# Side-chain swaps in a minibinder for Hfq

The target is the RNA-binding protein Hfq.

Target sequence: MPAEKTQNVQDVFLNYIRKNKAPVTIFLVNGVKLQGIVTWFDNFSLLLRRDGHTQLVYKHAISTIMPASPVQLFEPTKEEVEA

Starting binder: SPIPFYIKLFFYAKGDKKGRKIAIEAYKEIMKEEGEELSDEEAKKELDEMVKVQKEQMKSGEELLPEEAKKLLKKLLKKLSKPAKEYYEPYLNQ

Every structure and outcome here comes from computation, so the verdicts reflect predicted interfaces rather than measured affinities.

## Q54Y

Problem: The binder's Gln54, in helix 3, rests against Hfq's Leu56. What does Q54Y do?

Solution: It is predicted to destabilize the complex, and the candidate has no reliable pose. A rigid aromatic ring may fit this space less well than flexible glutamine.

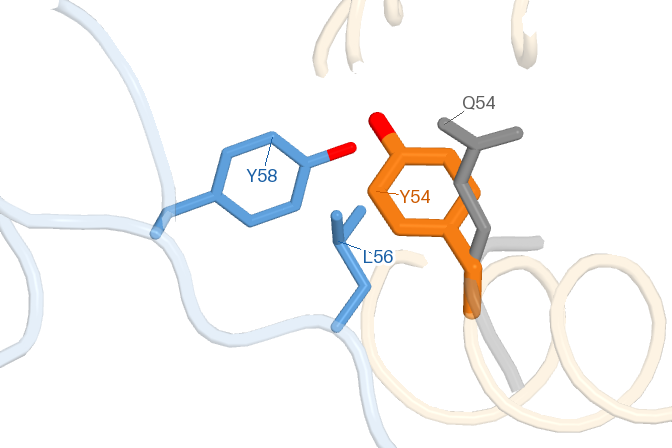
Q54Y beside Hfq's Leu56 and Tyr58, with the old side chain gray, the new one orange and target residues blue. Dashes in these pictures mark polar contacts in a single prediction; the discussion ignores those that don't recur across predictions.

## Y27W and M31Q

Problem: In binder helix 2, Tyr27 hydrogen-bonds to Hfq's Arg49 and Thr54, while Met31 lies against Arg49. How do Y27W and M31Q fare together?

Solution: The candidate is a poorer predicted binder, with an uncertain position on Hfq. Tryptophan lacks tyrosine's hydroxyl and glutamine is more polar than methionine, so either swap could be responsible.

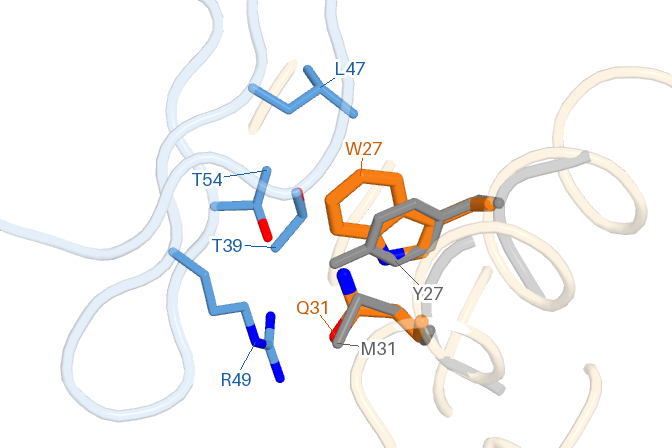
Y27W and M31Q overlaid on the parent's pose, with Hfq's Thr39, Leu47, Arg49 and Thr54.

## Y27R, E46R and M58A

Problem: The binder's Tyr27 and Glu46 both engage Hfq's Arg49, the latter through a salt bridge, and its Met58 meets Hfq's Tyr58. What follows from Y27R, E46R and M58A?

Solution: The combination is predicted to be damaging, and no dependable pose emerges. Arg49 may repel the new arginines, and alanine offers little packing surface, but these effects cannot be separated.

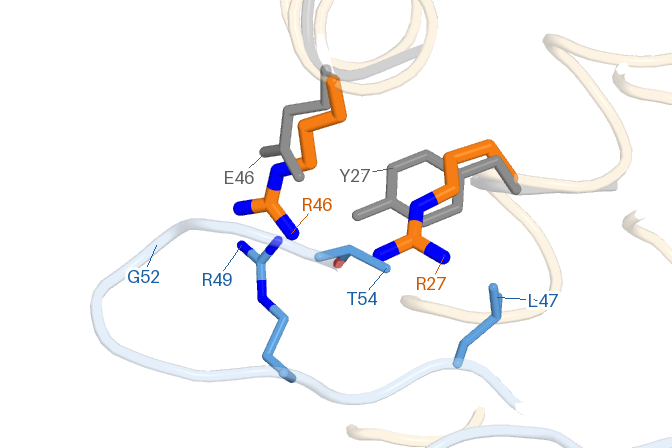
Y27R and E46R overlaid on the parent's pose, with Hfq's Leu47, Arg49, Gly52 and Thr54.

## F5K

Problem: Phe5, in binder helix 1, packs against Hfq's Leu47 and makes a backbone hydrogen bond with Asp42. What is the effect of F5K?

Solution: This swap is predicted to destabilize the complex, leaving the binding mode unresolved. Although lysine's charge complements Asp42, its slender chain probably cannot replace a ring against Leu47.

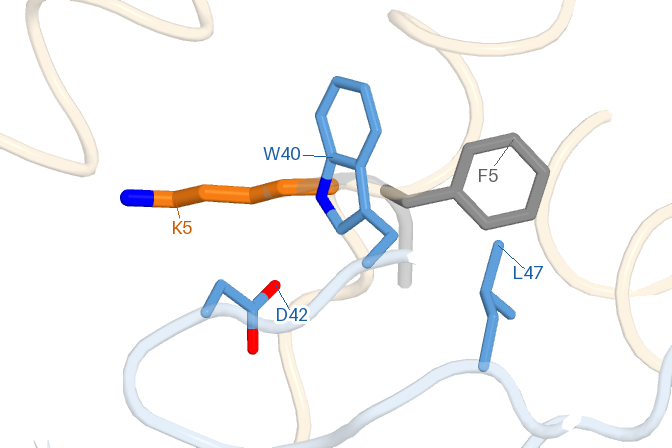
F5K with Hfq's Trp40, Asp42 and Leu47.

## E46D and Q54M

Problem: In binder helix 3, Glu46 pairs with Hfq's Arg49 and Gln54 touches Leu56. How does a candidate with E46D and Q54M compare?

Solution: It is a poorer predicted binder and cannot be placed with confidence. Aspartate may be too short for the salt bridge, or methionine may be missing a useful polar tip.

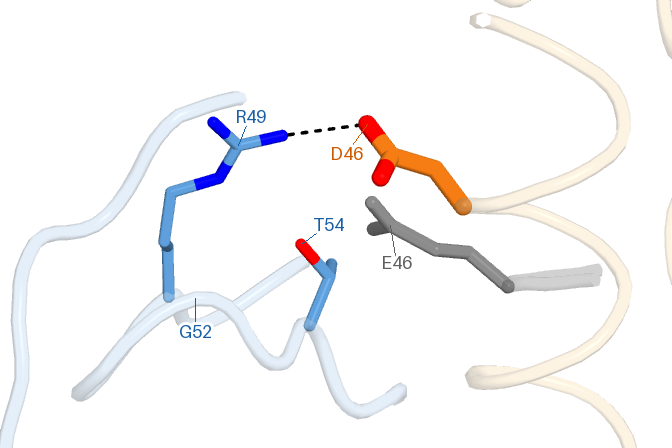
E46D with Hfq's Arg49, Gly52 and Thr54.

## E36I

Problem: Glu36, in a binder loop, also forms a salt bridge with Hfq's Arg49. What happens with E36I?

Solution: The swap is predicted to be advantageous, and this candidate becomes the parent sequence. Ile36 packs against Arg49, while the binder's Pro4 gains contact with Hfq's Phe44 and its Met50 with Leu56. Arginine's hydrocarbon stem can accept a nonpolar neighbor, and the binder's Glu46 may already be enough to balance its charge.

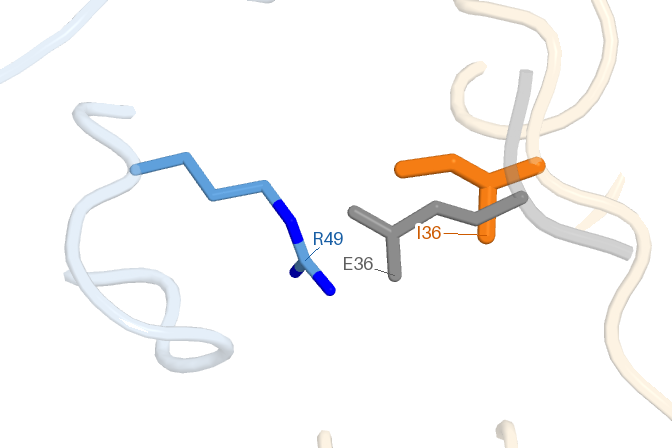
E36I with Hfq's Arg49.

## Y6M and I36R

Problem: Tyr6, in binder helix 1, contacts Hfq's Phe44, Leu56 and Tyr58, and Ile36 leans on Arg49. What comes of Y6M with I36R?

Solution: Together they are predicted to stabilize the complex, and both enter the parent sequence. Met6 keeps Phe44 and Tyr58, while Arg36 brings a like charge near Arg49. The binder's Met50 gains Hfq's Leu47 and its Gln54 bonds to the Leu56 backbone, but its Tyr27 loses the Arg49 bond and packing on Leu47 and Thr54. Flexible methionine may let the interface settle enough to offset the repulsion, though neither swap is tested alone.

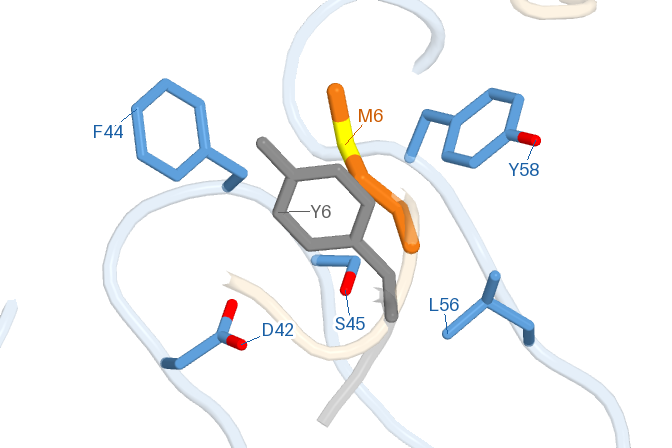
Y6M with Hfq's Asp42, Phe44, Ser45, Leu56 and Tyr58.

## I30K

Problem: Ile30, in binder helix 2, sits against Hfq's Trp40. How does I30K fare?

Solution: It is predicted to be severely damaging, and the pose becomes unreliable. Lysine probably puts a charge into a spot better served by compact, nonpolar packing.

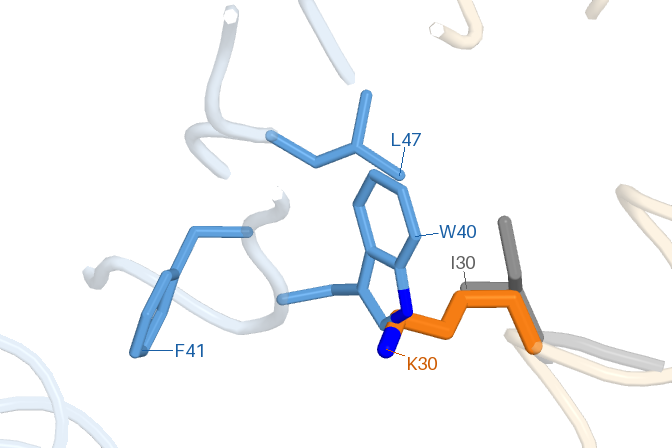
I30K overlaid on the parent's pose, with Hfq's Trp40, Phe41 and Leu47.

## F5R

Problem: The binder's Phe5 now touches Hfq's Trp40, Leu47 and Leu56 and retains its backbone bond with Asp42. What does F5R do?

Solution: The candidate is a far poorer predicted binder, with no settled pose. Like lysine, arginine likely suits these hydrophobic neighbors badly.

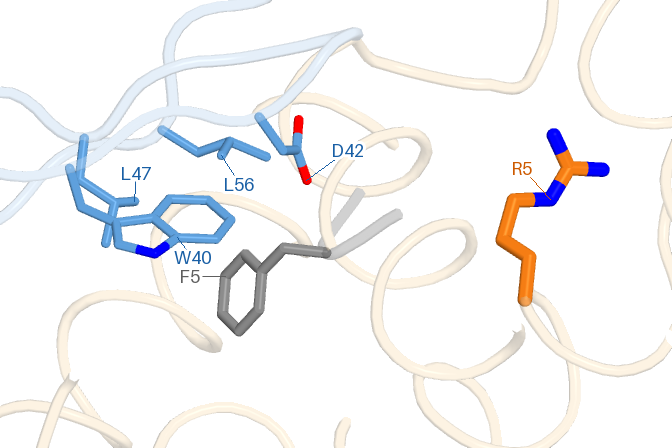
F5R overlaid on the parent's pose, with Hfq's Trp40, Asp42, Leu47 and Leu56.

## F5Y, I30V and L64I

Problem: The binder's Phe5 occupies that same patch, its Ile30 meets Hfq's Trp40, and its loop residue Leu64 grazes Hfq's Tyr58. What results from F5Y, I30V and L64I?

Solution: These swaps are predicted to destabilize the complex greatly, and no trustworthy arrangement appears. Burying a hydroxyl at position 5 or shortening position 30 could be costly, but no swap can be singled out.

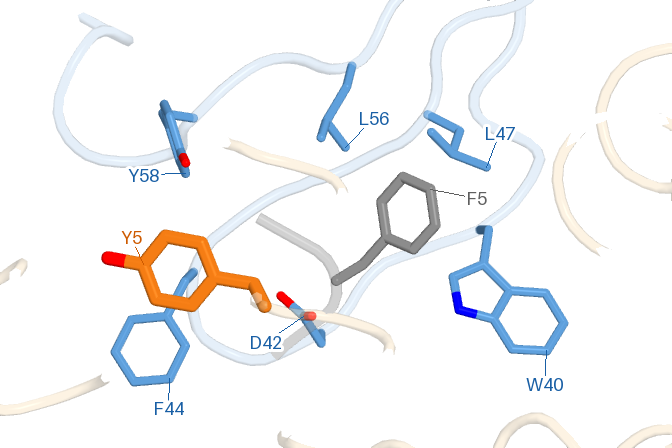
F5Y with Hfq's Trp40, Asp42, Phe44, Leu47, Leu56 and Tyr58.

## F5V

Problem: How does F5V affect the binder, given Phe5's packing against Hfq's Trp40, Leu47 and Leu56?

Solution: The swap is predicted to be highly damaging, with the docking left in doubt. Valine is nonpolar but small, which suggests that the site needs phenylalanine's size and shape as well as its hydrophobicity.

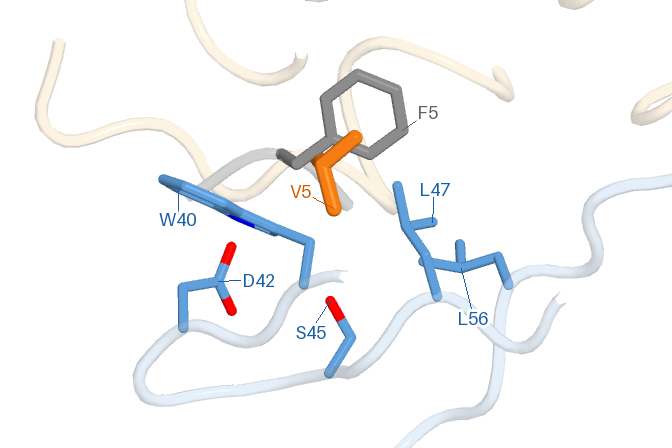
F5V with Hfq's Trp40, Asp42, Ser45, Leu47 and Leu56.

## E63G

Problem: Glu63, in a binder loop, only brushes Hfq's Tyr58. What is the effect of E63G?

Solution: It is predicted to be tolerated, with little net change, and the parent sequence stays as it is. Gly63 lightly touches Hfq's Tyr58 and His60. Other contacts trade off: the binder's Gln54, for example, bonds to Tyr58 instead of the Leu56 backbone. The glutamate side chain apparently contributes little here.

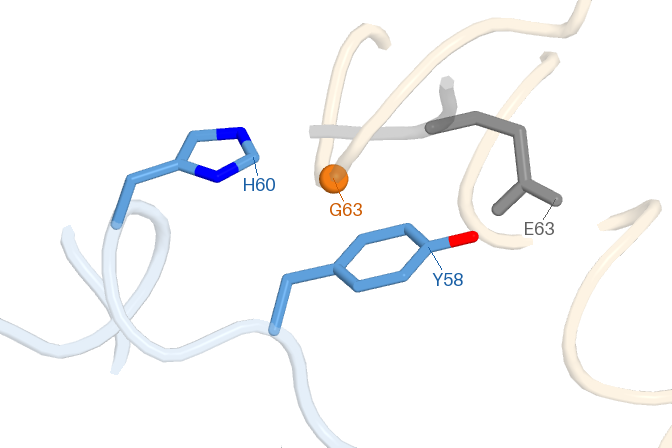
E63G with Hfq's Tyr58 and His60.

## R36I, E62Q and A69E

Problem: The binder's Arg36 lies near Hfq's Arg49, its loop residue Glu62 hydrogen-bonds to Asn30, and its Ala69, in helix 4, has no consistent partner. What do R36I, E62Q and A69E do?

Solution: The candidate is a far better predicted binder and becomes the parent sequence. Ile36 again packs on Hfq's Arg49. Gln62 touches Ala61 and makes a backbone hydrogen bond with His60, while Glu69 packs against Phe44 and His60 and bonds to the latter. The binder's Tyr27 recovers its lost contacts, although a few others disappear, including Phe5's with Hfq's Trp40. Relief of repulsion and a new hold on His60 plausibly share the credit.

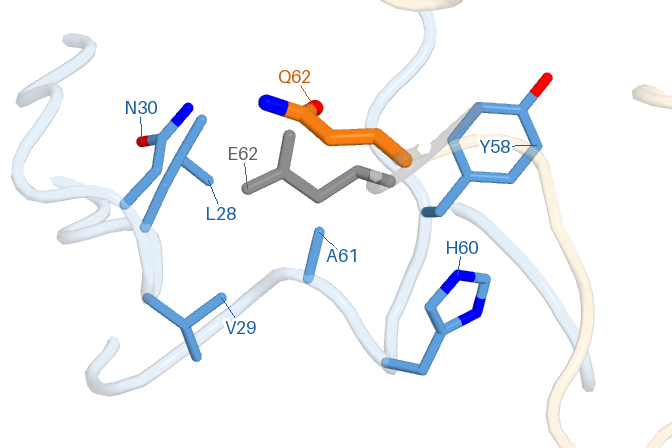
E62Q with Hfq's Leu28, Val29, Asn30, Tyr58, His60 and Ala61.

## Q62E

Problem: The binder's Gln62 engages Hfq's His60 and Ala61. What happens when Q62E alone restores glutamate?

Solution: The reversal is predicted to destabilize the complex. Glu62 makes no lasting contact with Hfq. This isolates a contribution from glutamine, perhaps because a neutral amide lets the loop lie closer to the target.

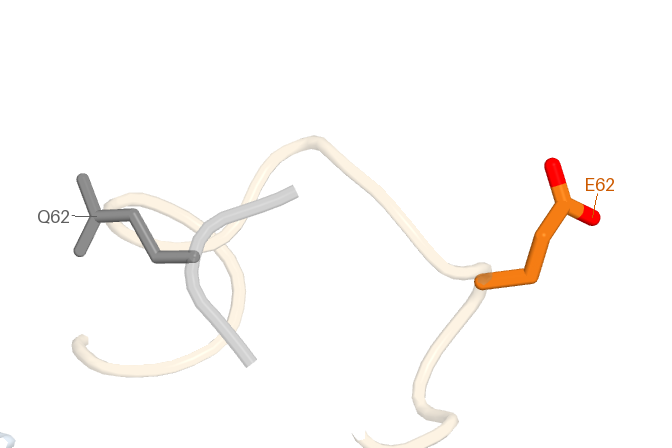
Q62E with the earlier binder overlaid on the new pose, where no target residue is near enough to draw.

## M6W and L72V

Problem: The binder's Met6 contacts Hfq's Phe44 and Tyr58, and its Leu72, in helix 4, also meets Phe44. How do M6W and L72V fare?

Solution: A much poorer predicted binder results. Trp6 adds Hfq's Leu56 and Val72 still touches Phe44, but the binder's Leu64 loses its backbone bond with His60, Glu69 its packing on His60, and Leu73 its contact with Phe44. The bulkier ring, the shorter valine or both may shift helix 4 and the preceding loop.

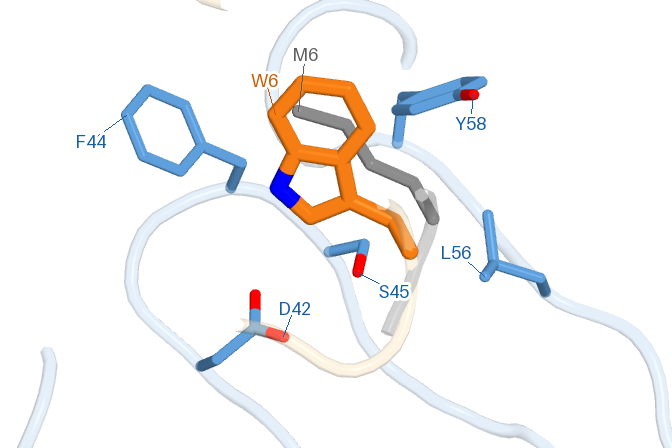
M6W with Hfq's Asp42, Phe44, Ser45, Leu56 and Tyr58.

## P4Q

Problem: Pro4, just before binder helix 1, rests on Hfq's Phe44. What does P4Q do?

Solution: It is predicted to destabilize the complex sharply, and no convincing pose remains. Proline probably both supplies a nonpolar face and stiffens the backbone next to the binder's Phe5.

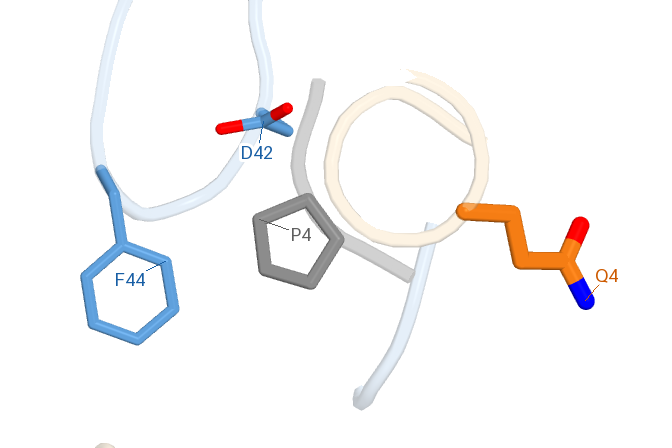
P4Q overlaid on the parent's pose, with Hfq's Asp42 and Phe44.

## The resulting design

The best design carries Y6M, E36I, E62Q and A69E. It is a far better predicted binder than the starting sequence, with a confidently modelled interface.

Final binder: SPIPFMIKLFFYAKGDKKGRKIAIEAYKEIMKEEGIELSDEEAKKELDEMVKVQKEQMKSGQELLPEEEKKLLKKLLKKLSKPAKEYYEPYLNQ

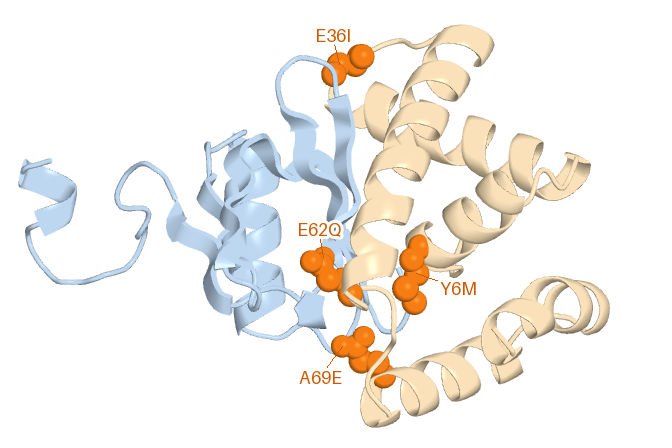
The final complex, with Hfq pale blue, the binder pale orange and side chains that differ from the start as orange spheres.

## What Hfq wants from a binder

The predictions favor nonpolar cover for Hfq's Trp40, Phe44, Leu47, Leu56 and Tyr58. The binder's Pro4, Phe5 and Ile30 have the clearest support from single swaps. Met6 and the helix 4 leucines at 72, 73 and 76 complete the packing around Hfq's Phe44.

Around Hfq's Arg49, the favored binder combines Tyr27 for hydrogen bonds, Glu46 for a salt bridge, and Met31 and Ile36 for packing. Near Hfq's His60, it has neutral Gln62 and a hydrogen-bonding Glu69, though the latter is never tested alone. Its Gln54 bonds to Hfq's Tyr58, while position 63 appears permissive.

The predictions argue against a positive charge at binder positions 5 and 30, a small side chain at 5, glutamine at 4, tyrosine at 54, and glutamate at 36 or 62.